# Reading an antibody interface with a STAS/SEC14 domain-containing protein

The target is a STAS/SEC14 domain-containing protein: MIFTQHHRLDLTNKVVIVEAVGHVEHVDNMEIVLKKAINLAHVHNLKGILLDLSEVELSYDNVRLMDILLRMRDEDWLGLLRVARLLPKVDLGHTHALIADISQKFSLPIRNFESKSKAIAWLLYNYER

The starting antibody Fv, numbered sequentially along each chain, is: VH: EVQLVQSGAEVKKPGESLKISCKGSGYDFTEYNIGWVRQMPGKGLEWMGDINPEYGYSYYSEKFKVQVTISADKSISTAYLQWSSLKASDTAMYYCARGLGPGSRIFDYWGQGTLVTVSS VL: DIVMTQTPLSLSVTPGQPASISCRSSQSLQFGVRRNLLHWYLQKPGQSPQLLIYEASKRAEGVPDRFSGSGSGTDFTLKISRVEAEDVGVYYCMQSFLTERTFGQGTKVEIK

Predicted structure:
């Protein structure tokens, strides 16, 4: 299955939406996708990123994932951004749960969701104070 | 003072195994990644892979991921690069290098290099 | 893979004269507003590489101010304002935008 992705701006919700489909075997492909979303969010002064992974299968090892999450924390990739990850309805692996666990341990604002409306609601949580 | 000291030069025959070492000192070994870089005679630099010594996880270049094993023993502050079966084309200088900061992909301190010669 | 292309591959310089080395990447190395994940190393004859410039323009500790880096996105330049005999060696650019680090081919700098 060929991996394809599309980045778009949702200016109403002030988020970058990444729509991806396919099988990801190399962490570099996901790192490129994420970094492009982060750049777009900062350039357009947006509040968050919605990664729609509902039709994506991940098969790269957890070591590369750990490296990315450590760098994201130590180099402060996100700043004030939040990342909502919209998951496939059926996930037979442990990768998404591991991302959630490591993200919580590292205090990264990355959460998994099964519902797009709940993901967007969390990305829009009121910062207007 | 930060230092990376590598094991001495090796002369081997094709098919033999080899494990070379890189010992770090003057810093907390577990806080920084160690990378390995190959330089073939008269050629440029090639990244081979990194290890995170705190968690023991290794990342490999796609070119090298089935050719070598990268490991560490944090109790003696030492990283390793290992071949199970050397080829003549593995003749090269091998450097270890430490990241600029925690989790950094930017190499700051380098070992002196280990020359590996594989002759048929 | 991100391909890094250096020009020139060889450079002969009269002592005291400036030198300039170009590095081009096959895709943008920009990450964030001011960060370009491109770095410069010098390998003097018979020595290990040493970091000169990181993130396009930041000098590493102990590096003389005659070394400067500039550029963004895909095009980067290393400049030496006045070349000295100790600056002889091979200069490499490297990208750290991805886990897969890649180096340029190297630029050999020698004294006329």
């Amino acid at each position: 299955m060929i991996f394809t992705q599309h980045h778009r701006l949702d200016l109403t919700n002030k988020v970058v939406i990444v729509e991806a489909v396919g099988h990801v075997e190399h962490v570099d492909n996901m790192e490129i996708v994420l970094k492009k979303a982060i750049n777009l969010a900062h350039v357009h002064n947006l509040k968050g990123i919605l990664l729609d992974l509902s039709e994506v299968e991940l098969s790269y090892d957890n070591v590369r994932l750990m490296d990315i999450l450590l760098r994201m924390r130590d180099e402060d990739w996100l700043g004030l951004l939040r990342v909502a990850r919209l998951l496939p309805k059926v996930d037979l692996g442990h990768t998404h749960a591991l991302i959630a666990d490591i993200s919580q341990k590292f205090s990264l604002p990355i959460r998994n969701f099964e519902s797009k409306s709940k993901a967007i609601a969390w990305l829009l949580y009121n910062y207007e104070r | 003072e930060v230092q990376l000291v590598q094991s001495g030069a090796e002369v081997k025959k094709p098919g033999e195994s080899l494990k070379i070492s890189c010992k770090g000192s003057g810093y907390d070994f577990t806080e920084y990644n160690i990378g390995w870089v190959r330089q073939m005679p008269g050629k440029g630099l090639e990244w081979m892979g990194d290890i995170n010594p705190e968690y023991g996880y290794s990342y490999y270049s796609e070119k090298f991921k089935v050719q070598v094993t990268i490991s560490a023993d944090k109790s003696i502050s030492t990283a390793y690069l290992q071949w199970s079966s050397l080829k003549a084309s593995d003749t090269a200088m091998y450097y270890c290098a430490r990241g600029l900061g925690p989790g950094s992909r930017i190499f700051d301190y380098w070992g002196q290099g280990t020359l590996v010669t594989v002759s048929s | 893979d991100i391909v890094m292309t250096q020009t020139p591959l060889s450079l002969s310089v009269t002592p005291g004269q400036p030198a300039s080395i170009s590095c081009r990447s096959s895709q943008s190395l920009q990450f964030g507003v001011r960060r370009n994940l491109l770095h410069w190393y010098l390998q003097k004859p018979g020595q290990s590489p040493q970091l000169l410039i990181y993130e396009a323009s930041k000098r590493a500790e102990g590096v003389p101010d005659r070394f400067s880096g500039s550029g963004s996105g895909t095009d980067f330049t290393l400049k030496i304002s006045r070349v000295e005999a100790e600056d002889v060696g091979v200069y490499y650019c490297m990208q750290s935008f991805l886990t897969e680090r890649t180096f340029g081919q190297g630029t050999k700098v020698e004294i006329k």

All structures and binding outcomes here are computed predictions, with no experimental measurement behind them.

## 1. Light-chain Leu98Gly

Light-chain Leu98, in CDR-L3, rests against target Asp28, Glu31 and Ile32. Might the Leu98Gly mutant be expected to bind more poorly?

Yes, far poorer binding is expected, and the starting design stays. No reliable bound arrangement emerges, probably because glycine has no side chain to cover this stretch of helix.

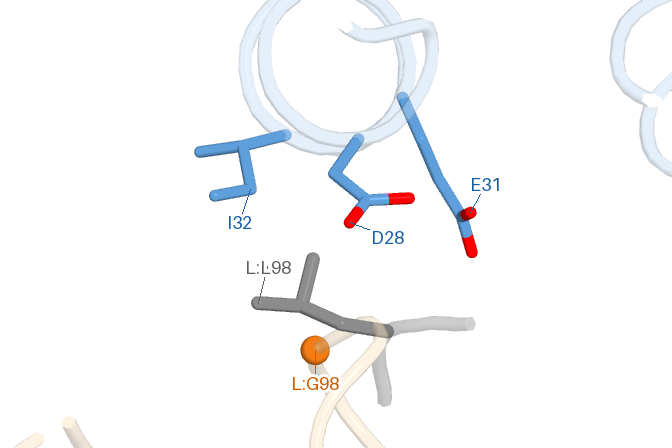
Light-chain Leu98Gly, with the old residue in gray, the new in orange and target Asp28, Glu31 and Ile32 in blue. Here and below, any dashes link polar atoms that lie close in one sampled model; the discussion ignores those that don't recur across predictions.

## 2. Light-chain Phe31Leu

In CDR-L1, light-chain Phe31 lies against target Lys35, Ile38 and Trp77. Is Phe31Leu predicted to improve on the best design so far?

No, it is a large step backward, so phenylalanine remains. The antibody cannot be placed with confidence. Leucine is also hydrophobic, but may be too small to replace the broad ring.

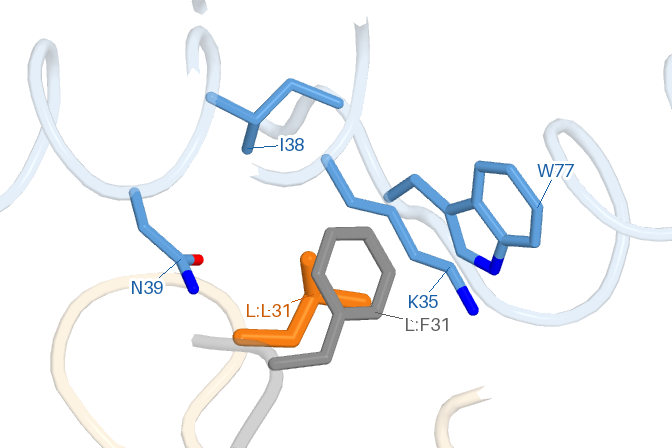
Light-chain Phe31Leu beside target Lys35, Ile38, Asn39 and Trp77.

## 3. Heavy-chain Gly103Ser

Heavy-chain Gly103, in CDR-H3, hydrogen-bonds through its backbone to target Arg71. Does Gly103Ser strengthen or weaken the modelled complex?

It strengthens it, and the replacement is carried forward. Serine keeps the backbone bond, nestles against target Arg71 and Asp74, and hydrogen-bonds to Asp74. Its small hydroxyl group likely supplies a partner for the carboxylate without crowding it.

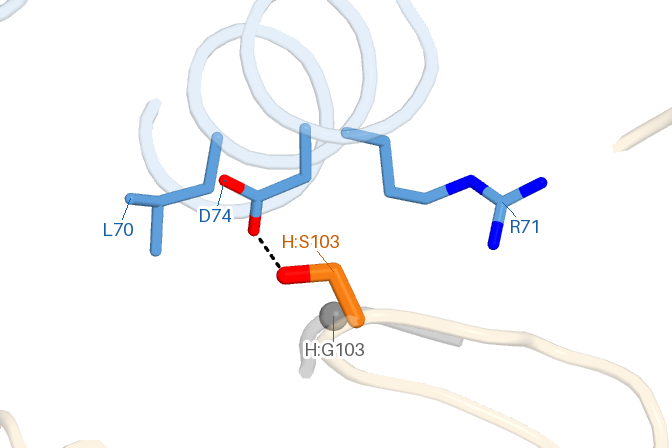
Heavy-chain Gly103Ser beside target Leu70, Arg71 and Asp74.

## 4. Light-chain Phe31Leu

With heavy-chain Ser103 in place, light-chain Phe31 still touches target Lys35, Ile38 and Trp77. Might Phe31Leu be expected to bind more poorly in this setting?

Yes, poorer binding is expected, and the mutant is set aside. This time there is a structure to inspect: leucine reaches target Lys35 and Trp77 but misses Ile38, suggesting that the ring is needed to span the patch. Heavy-chain Ser103 also loses its backbone bond to target Arg71.

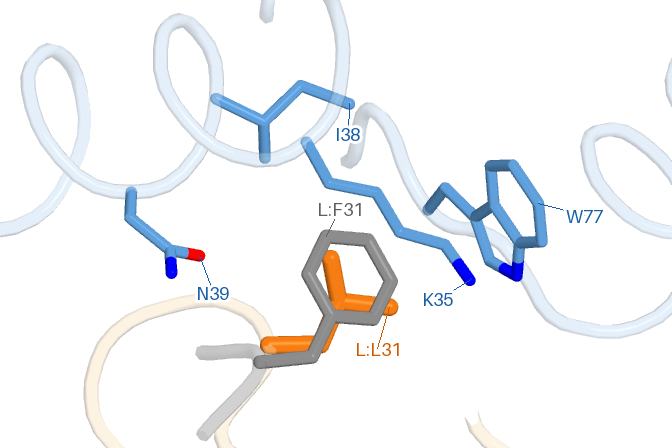
Light-chain Phe31Leu with target Lys35, Ile38, Asn39 and Trp77.

## 5. Heavy-chain Tyr55Phe

Heavy-chain Tyr55, in CDR-H2, leans on target Leu70. Would you predict Tyr55Phe to be an improvement?

No, the two come out roughly equal, and tyrosine stays. Phenylalanine touches the same target leucine, so the hydroxyl appears to contribute little.

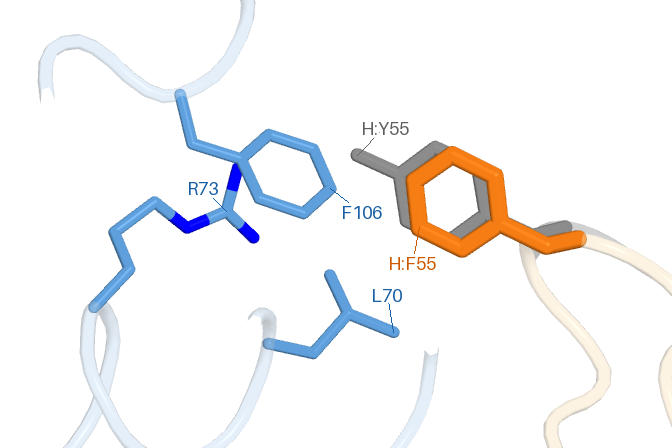
Heavy-chain Tyr55Phe near target Leu70, Arg73 and Phe106.

## 6. Light-chain Glu100Tyr

Light-chain Glu100, in CDR-L3, forms a salt bridge with target Arg64. Does Glu100Tyr strengthen or weaken the predicted complex?

It weakens it, so glutamate is retained. Tyrosine contacts target Asp28 and hydrogen-bonds to Arg64, but a neutral hydroxyl is probably a poor substitute for an opposite charge. Losses elsewhere include the backbone bond from heavy-chain Ser103 to target Arg71.

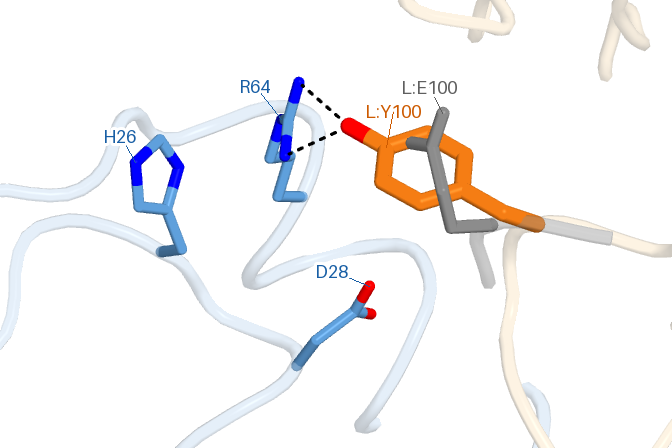
Light-chain Glu100Tyr among target His26, Asp28 and Arg64.

## 7. Light-chain Phe31Ser

Return to light-chain Phe31 and its target neighbours Lys35, Ile38 and Trp77. Should we expect Phe31Ser to bind more poorly?

Yes, much poorer binding is expected, and phenylalanine stays. The prediction settles on no dependable complex. A short, polar serine presumably leaves this largely nonpolar patch uncovered.

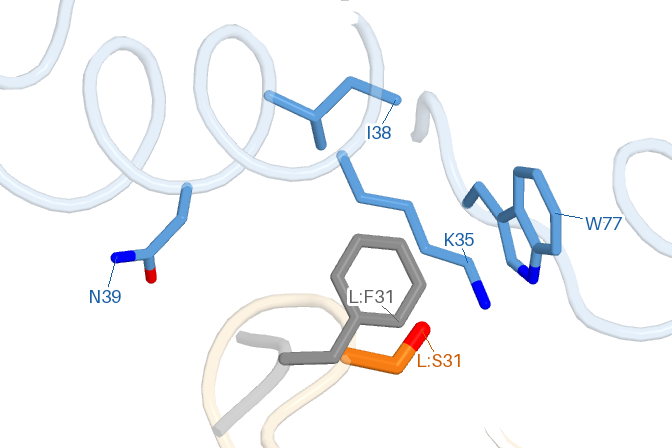
Light-chain Phe31Ser beside target Lys35, Ile38, Asn39 and Trp77.

## 8. Heavy-chain Tyr57Leu

Heavy-chain Tyr57, in CDR-H2, lies along a target helix at Val63, Met66, Asp67 and Leu70. Is Tyr57Leu predicted to improve on the best design so far?

Yes, it is an improvement, and leucine is adopted. It touches only target Val63 and Met66. Meanwhile heavy-chain Tyr55 reaches target Met66, and light-chain Thr99 gains a hydrogen bond to target Asp67 as heavy-chain Tyr59 loses its own. The benefit may come from this resettling, since leucine's own contacts do not explain it.

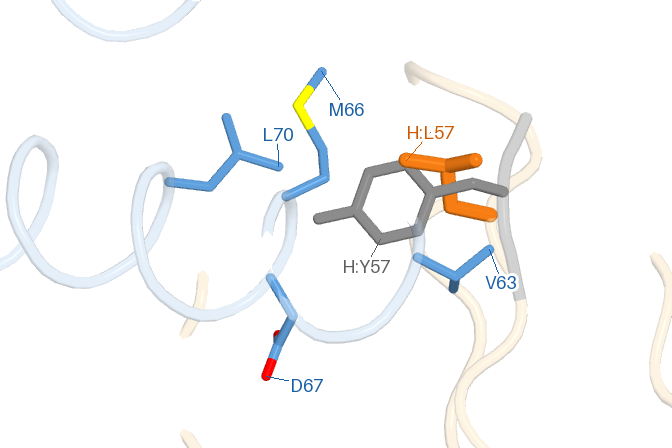
Heavy-chain Tyr57Leu along target Val63, Met66, Asp67 and Leu70.

## 9. Light-chain Leu98Val

Light-chain Leu98 still meets target Asp28, Glu31 and Ile32. Does Leu98Val strengthen or weaken the computed complex?

It strengthens it, and valine joins the design. Valine keeps contact with target Asp28 and Ile32, while neighbouring light-chain Thr99 leaves target Asp67 to bond with Asp28 through both backbone and side chain. Heavy-chain Tyr59 regains its bond to target Asp67. A shorter hydrophobic side chain may let the loop sit better while preserving packing that glycine cannot offer.

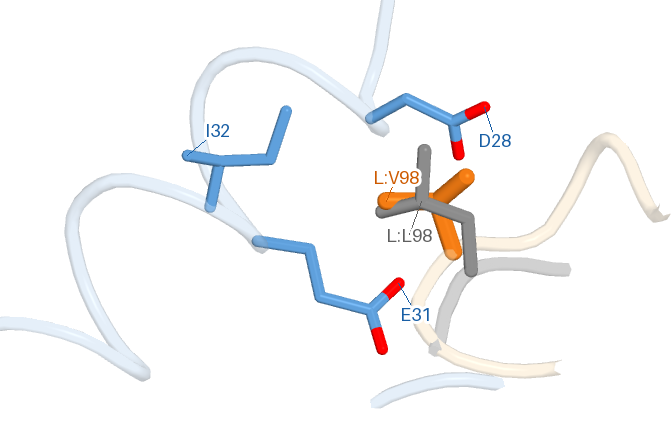
Light-chain Leu98Val against target Asp28, Glu31 and Ile32.

## 10. Light-chain Phe31His

Consider a different ring for light-chain Phe31, which spans target Lys35, Ile38 and Trp77. Might Phe31His be expected to bind more poorly?

Yes, far poorer binding is predicted, and the mutant is dropped. Histidine touches target Lys35 and Trp77, even hydrogen-bonding to the latter, but loses Ile38. The salt bridge from heavy-chain Glu62 to target Arg64 also disappears. Together with leucine and serine, this suggests that the site needs both size and hydrophobicity.

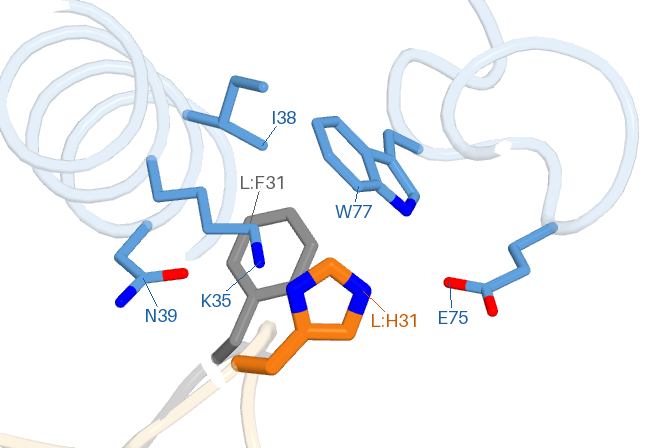
Light-chain Phe31His with target Lys35, Ile38, Asn39, Glu75 and Trp77.

## 11. Heavy-chain Pro102Arg

Heavy-chain Pro102, in CDR-H3, only grazes target Asp74. Would you predict an improvement from Pro102Arg?

No, the result is about level, and proline stays. Arginine lies against target Asp74 without forming a salt bridge, which may be why placing opposite charges nearby brings no clear benefit.

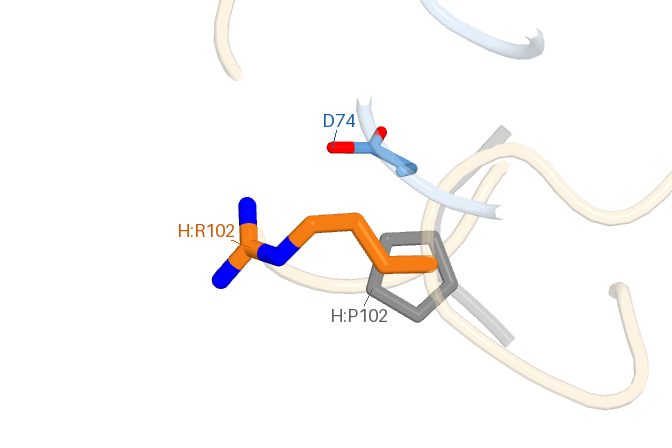
Heavy-chain Pro102Arg next to target Asp74.

## 12. Light-chain Phe97Ser

Light-chain Phe97, in CDR-L3, covers target Ile32 and Lys35, and its backbone hydrogen-bonds to that lysine. Does Phe97Ser strengthen or weaken the modelled complex?

It weakens it greatly, so phenylalanine is kept. No trustworthy binding geometry is found. Serine could in principle make the same backbone bond, so the missing ring is the likelier cause.

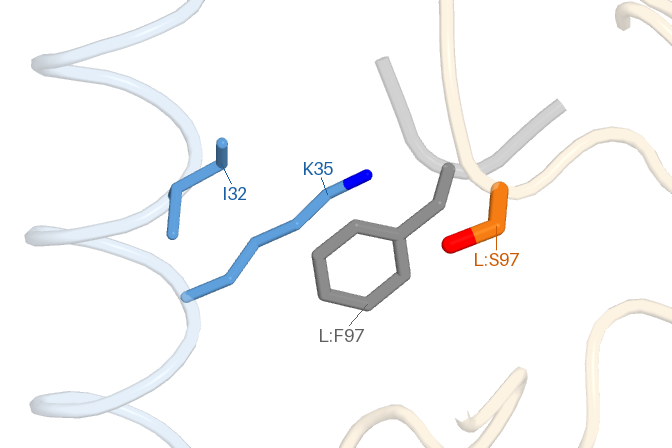
Light-chain Phe97Ser beside target Ile32 and Lys35.

## 13. Heavy-chain Leu57Phe/light-chain Gly32Leu

Heavy-chain Leu57 touches target Val63 and Met66, while light-chain Gly32, in CDR-L1, makes a backbone hydrogen bond to target Asn39. Might the Leu57Phe/Gly32Leu mutant be expected to bind more poorly?

No, it is expected to bind better, and both replacements are carried forward. Heavy-chain Phe57 adds contact with target Asp67 and Leu70, and heavy-chain Tyr55 now reaches target Phe106. Light-chain Leu32 keeps the backbone bond and settles against target Trp77. Broader hydrophobic coverage is a plausible reason, though neither replacement is tested alone.

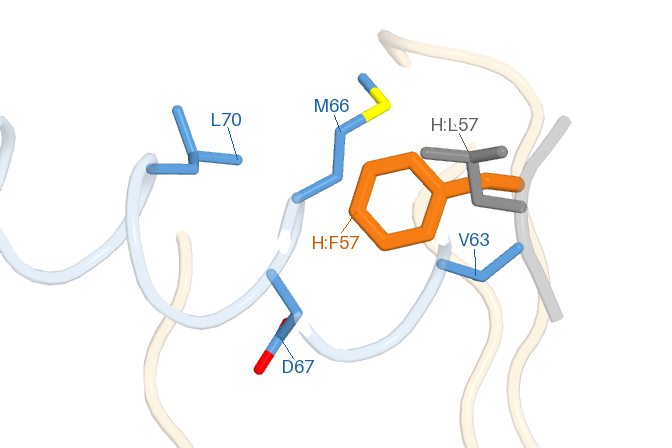
Heavy-chain Leu57Phe along target Val63, Met66, Asp67 and Leu70.

## 14. Light-chain Val98Asn

Light-chain Val98 sits against target Asp28 and Ile32. Is Val98Asn predicted to improve on the best design so far?

No, it is a long step backward, and valine remains. Asparagine scarcely reaches either residue, and light-chain Thr99 loses its backbone bond to target Asp28 and its hydrogen bond to Arg64. Light-chain Phe97 also slips off target Ile32. A polar amide seems unable to seat this loop as valine does.

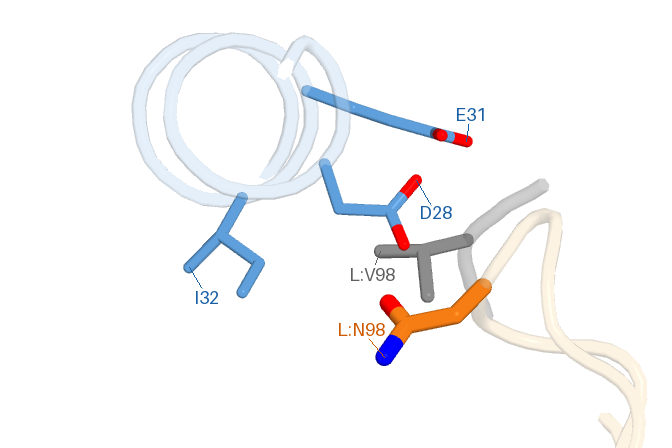
Light-chain Val98Asn near target Asp28, Glu31 and Ile32.

## 15. Heavy-chain Ser103Asp

Heavy-chain Ser103 bonds to target Arg71 through its backbone and to Asp74 through its hydroxyl. Does Ser103Asp strengthen or weaken the predicted complex?

It weakens it sharply, so serine stays. The backbone bond survives, but a negative charge now faces target Asp74 where the hydrogen bond was. Repulsion is the likely cause, and some CDR-H2 packing is lost as well.

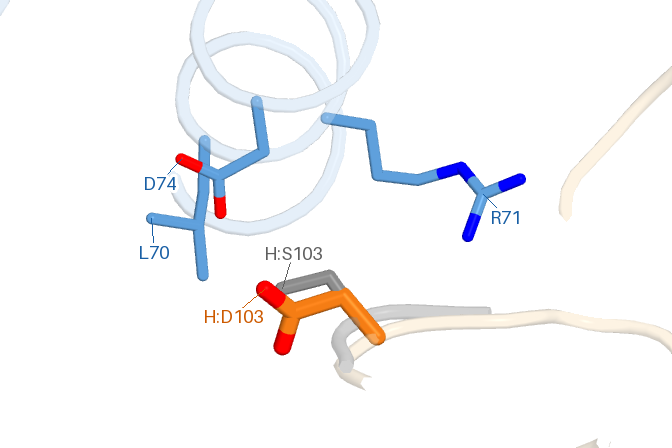
Heavy-chain Ser103Asp beside target Leu70, Arg71 and Asp74.

## 16. Heavy-chain Tyr55Leu/Ser103Ala

Heavy-chain Tyr55 contacts target Met66, Leu70 and Phe106, while heavy-chain Ser103 hydrogen-bonds to target Arg71 and Asp74. Should we expect Tyr55Leu/Ser103Ala to bind more poorly?

Yes, poorer binding is expected, and neither replacement is kept. Leucine retains only target Leu70, and alanine touches target Asp74 and Glu75 without serine's hydrogen bonds. Reduced packing, lost bonding or both could be responsible; this mutant cannot separate them.

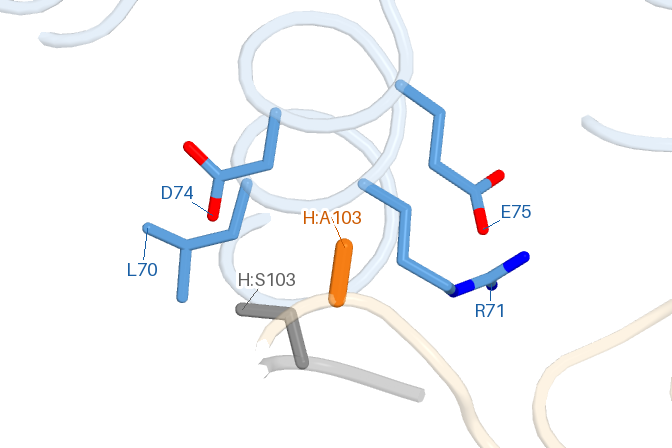
Heavy-chain Ser103Ala with target Leu70, Arg71, Asp74 and Glu75.

## 17. Heavy-chain Arg105Tyr

Heavy-chain Arg105, in CDR-H3, forms salt bridges with target Glu31 and Asp67, yet also lies near the positive target Lys35 and against Arg71. Would you predict Arg105Tyr to be an improvement?

No, it is a step backward, and arginine is retained. Tyrosine touches and hydrogen-bonds to target Asp67 and Arg71, but the salt bridges vanish, as does that between light-chain Arg35 and target Glu75. Arginine's attraction to the acidic residues apparently outweighs the nearby repulsion.

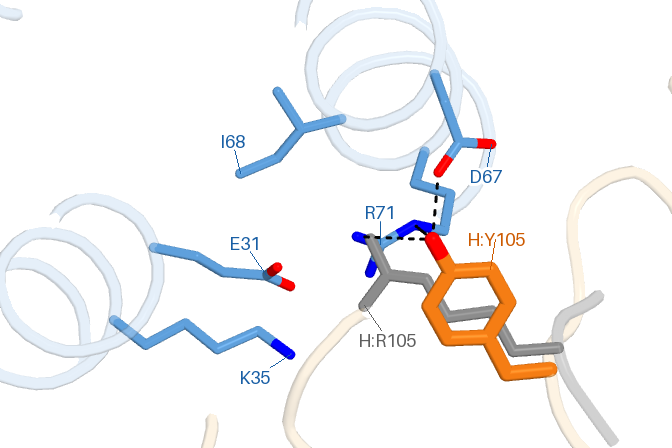
Heavy-chain Arg105Tyr among target Glu31, Lys35, Asp67, Ile68 and Arg71.

## What this target wants from a binder

The best design overall is mutant 13, predicted to bind far better than the start. It carries heavy-chain Tyr57Phe/Gly103Ser and light-chain Gly32Leu/Leu98Val: VH: EVQLVQSGAEVKKPGESLKISCKGSGYDFTEYNIGWVRQMPGKGLEWMGDINPEYGFSYYSEKFKVQVTISADKSISTAYLQWSSLKASDTAMYYCARGLGPSSRIFDYWGQGTLVTVSS VL: DIVMTQTPLSLSVTPGQPASISCRSSQSLQFLVRRNLLHWYLQKPGQSPQLLIYEASKRAEGVPDRFSGSGSGTDFTLKISRVEAEDVGVYYCMQSFVTERTFGQGTKVEIK

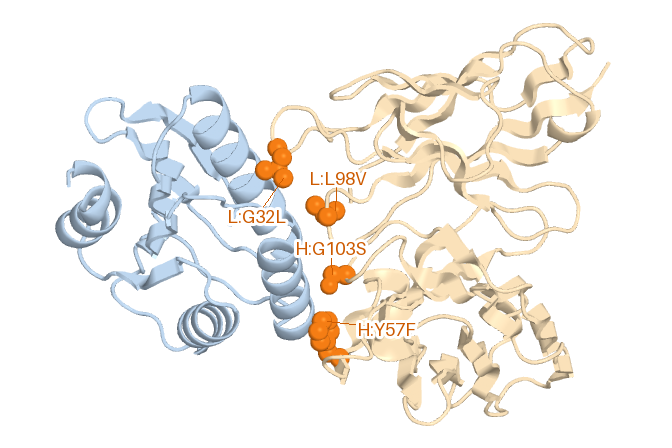
The whole final complex, with the target pale blue, the binder pale orange and side chains that differ from the start as orange spheres.

On the light chain, the predictions favor hydrophobic cover for target Ile32, Lys35, Ile38 and Trp77. That means phenylalanine at positions 31 and 97, and a compact nonpolar residue at 98, where valine does best among those tried. Light-chain Leu32 and heavy-chain Phe57 are favored as a pair, their separate contributions unknown.

On the heavy chain, they favor hydrophobic surfaces at 55 and 57 facing target Val63, Met66 and Leu70, with no evident need for a tyrosine hydroxyl. The charged part of the target is best matched by a small hydrogen-bond donor at heavy-chain 103 for Asp74, arginine at heavy-chain 105 for Glu31 and Asp67, and glutamate at light-chain 100 for Arg64.

The predictions argue against smaller or more polar substitutes for those light-chain phenylalanines, glycine or asparagine at light-chain 98, an acidic residue facing target Asp74, and trading salt bridges for tyrosine's neutral hydrogen bonds.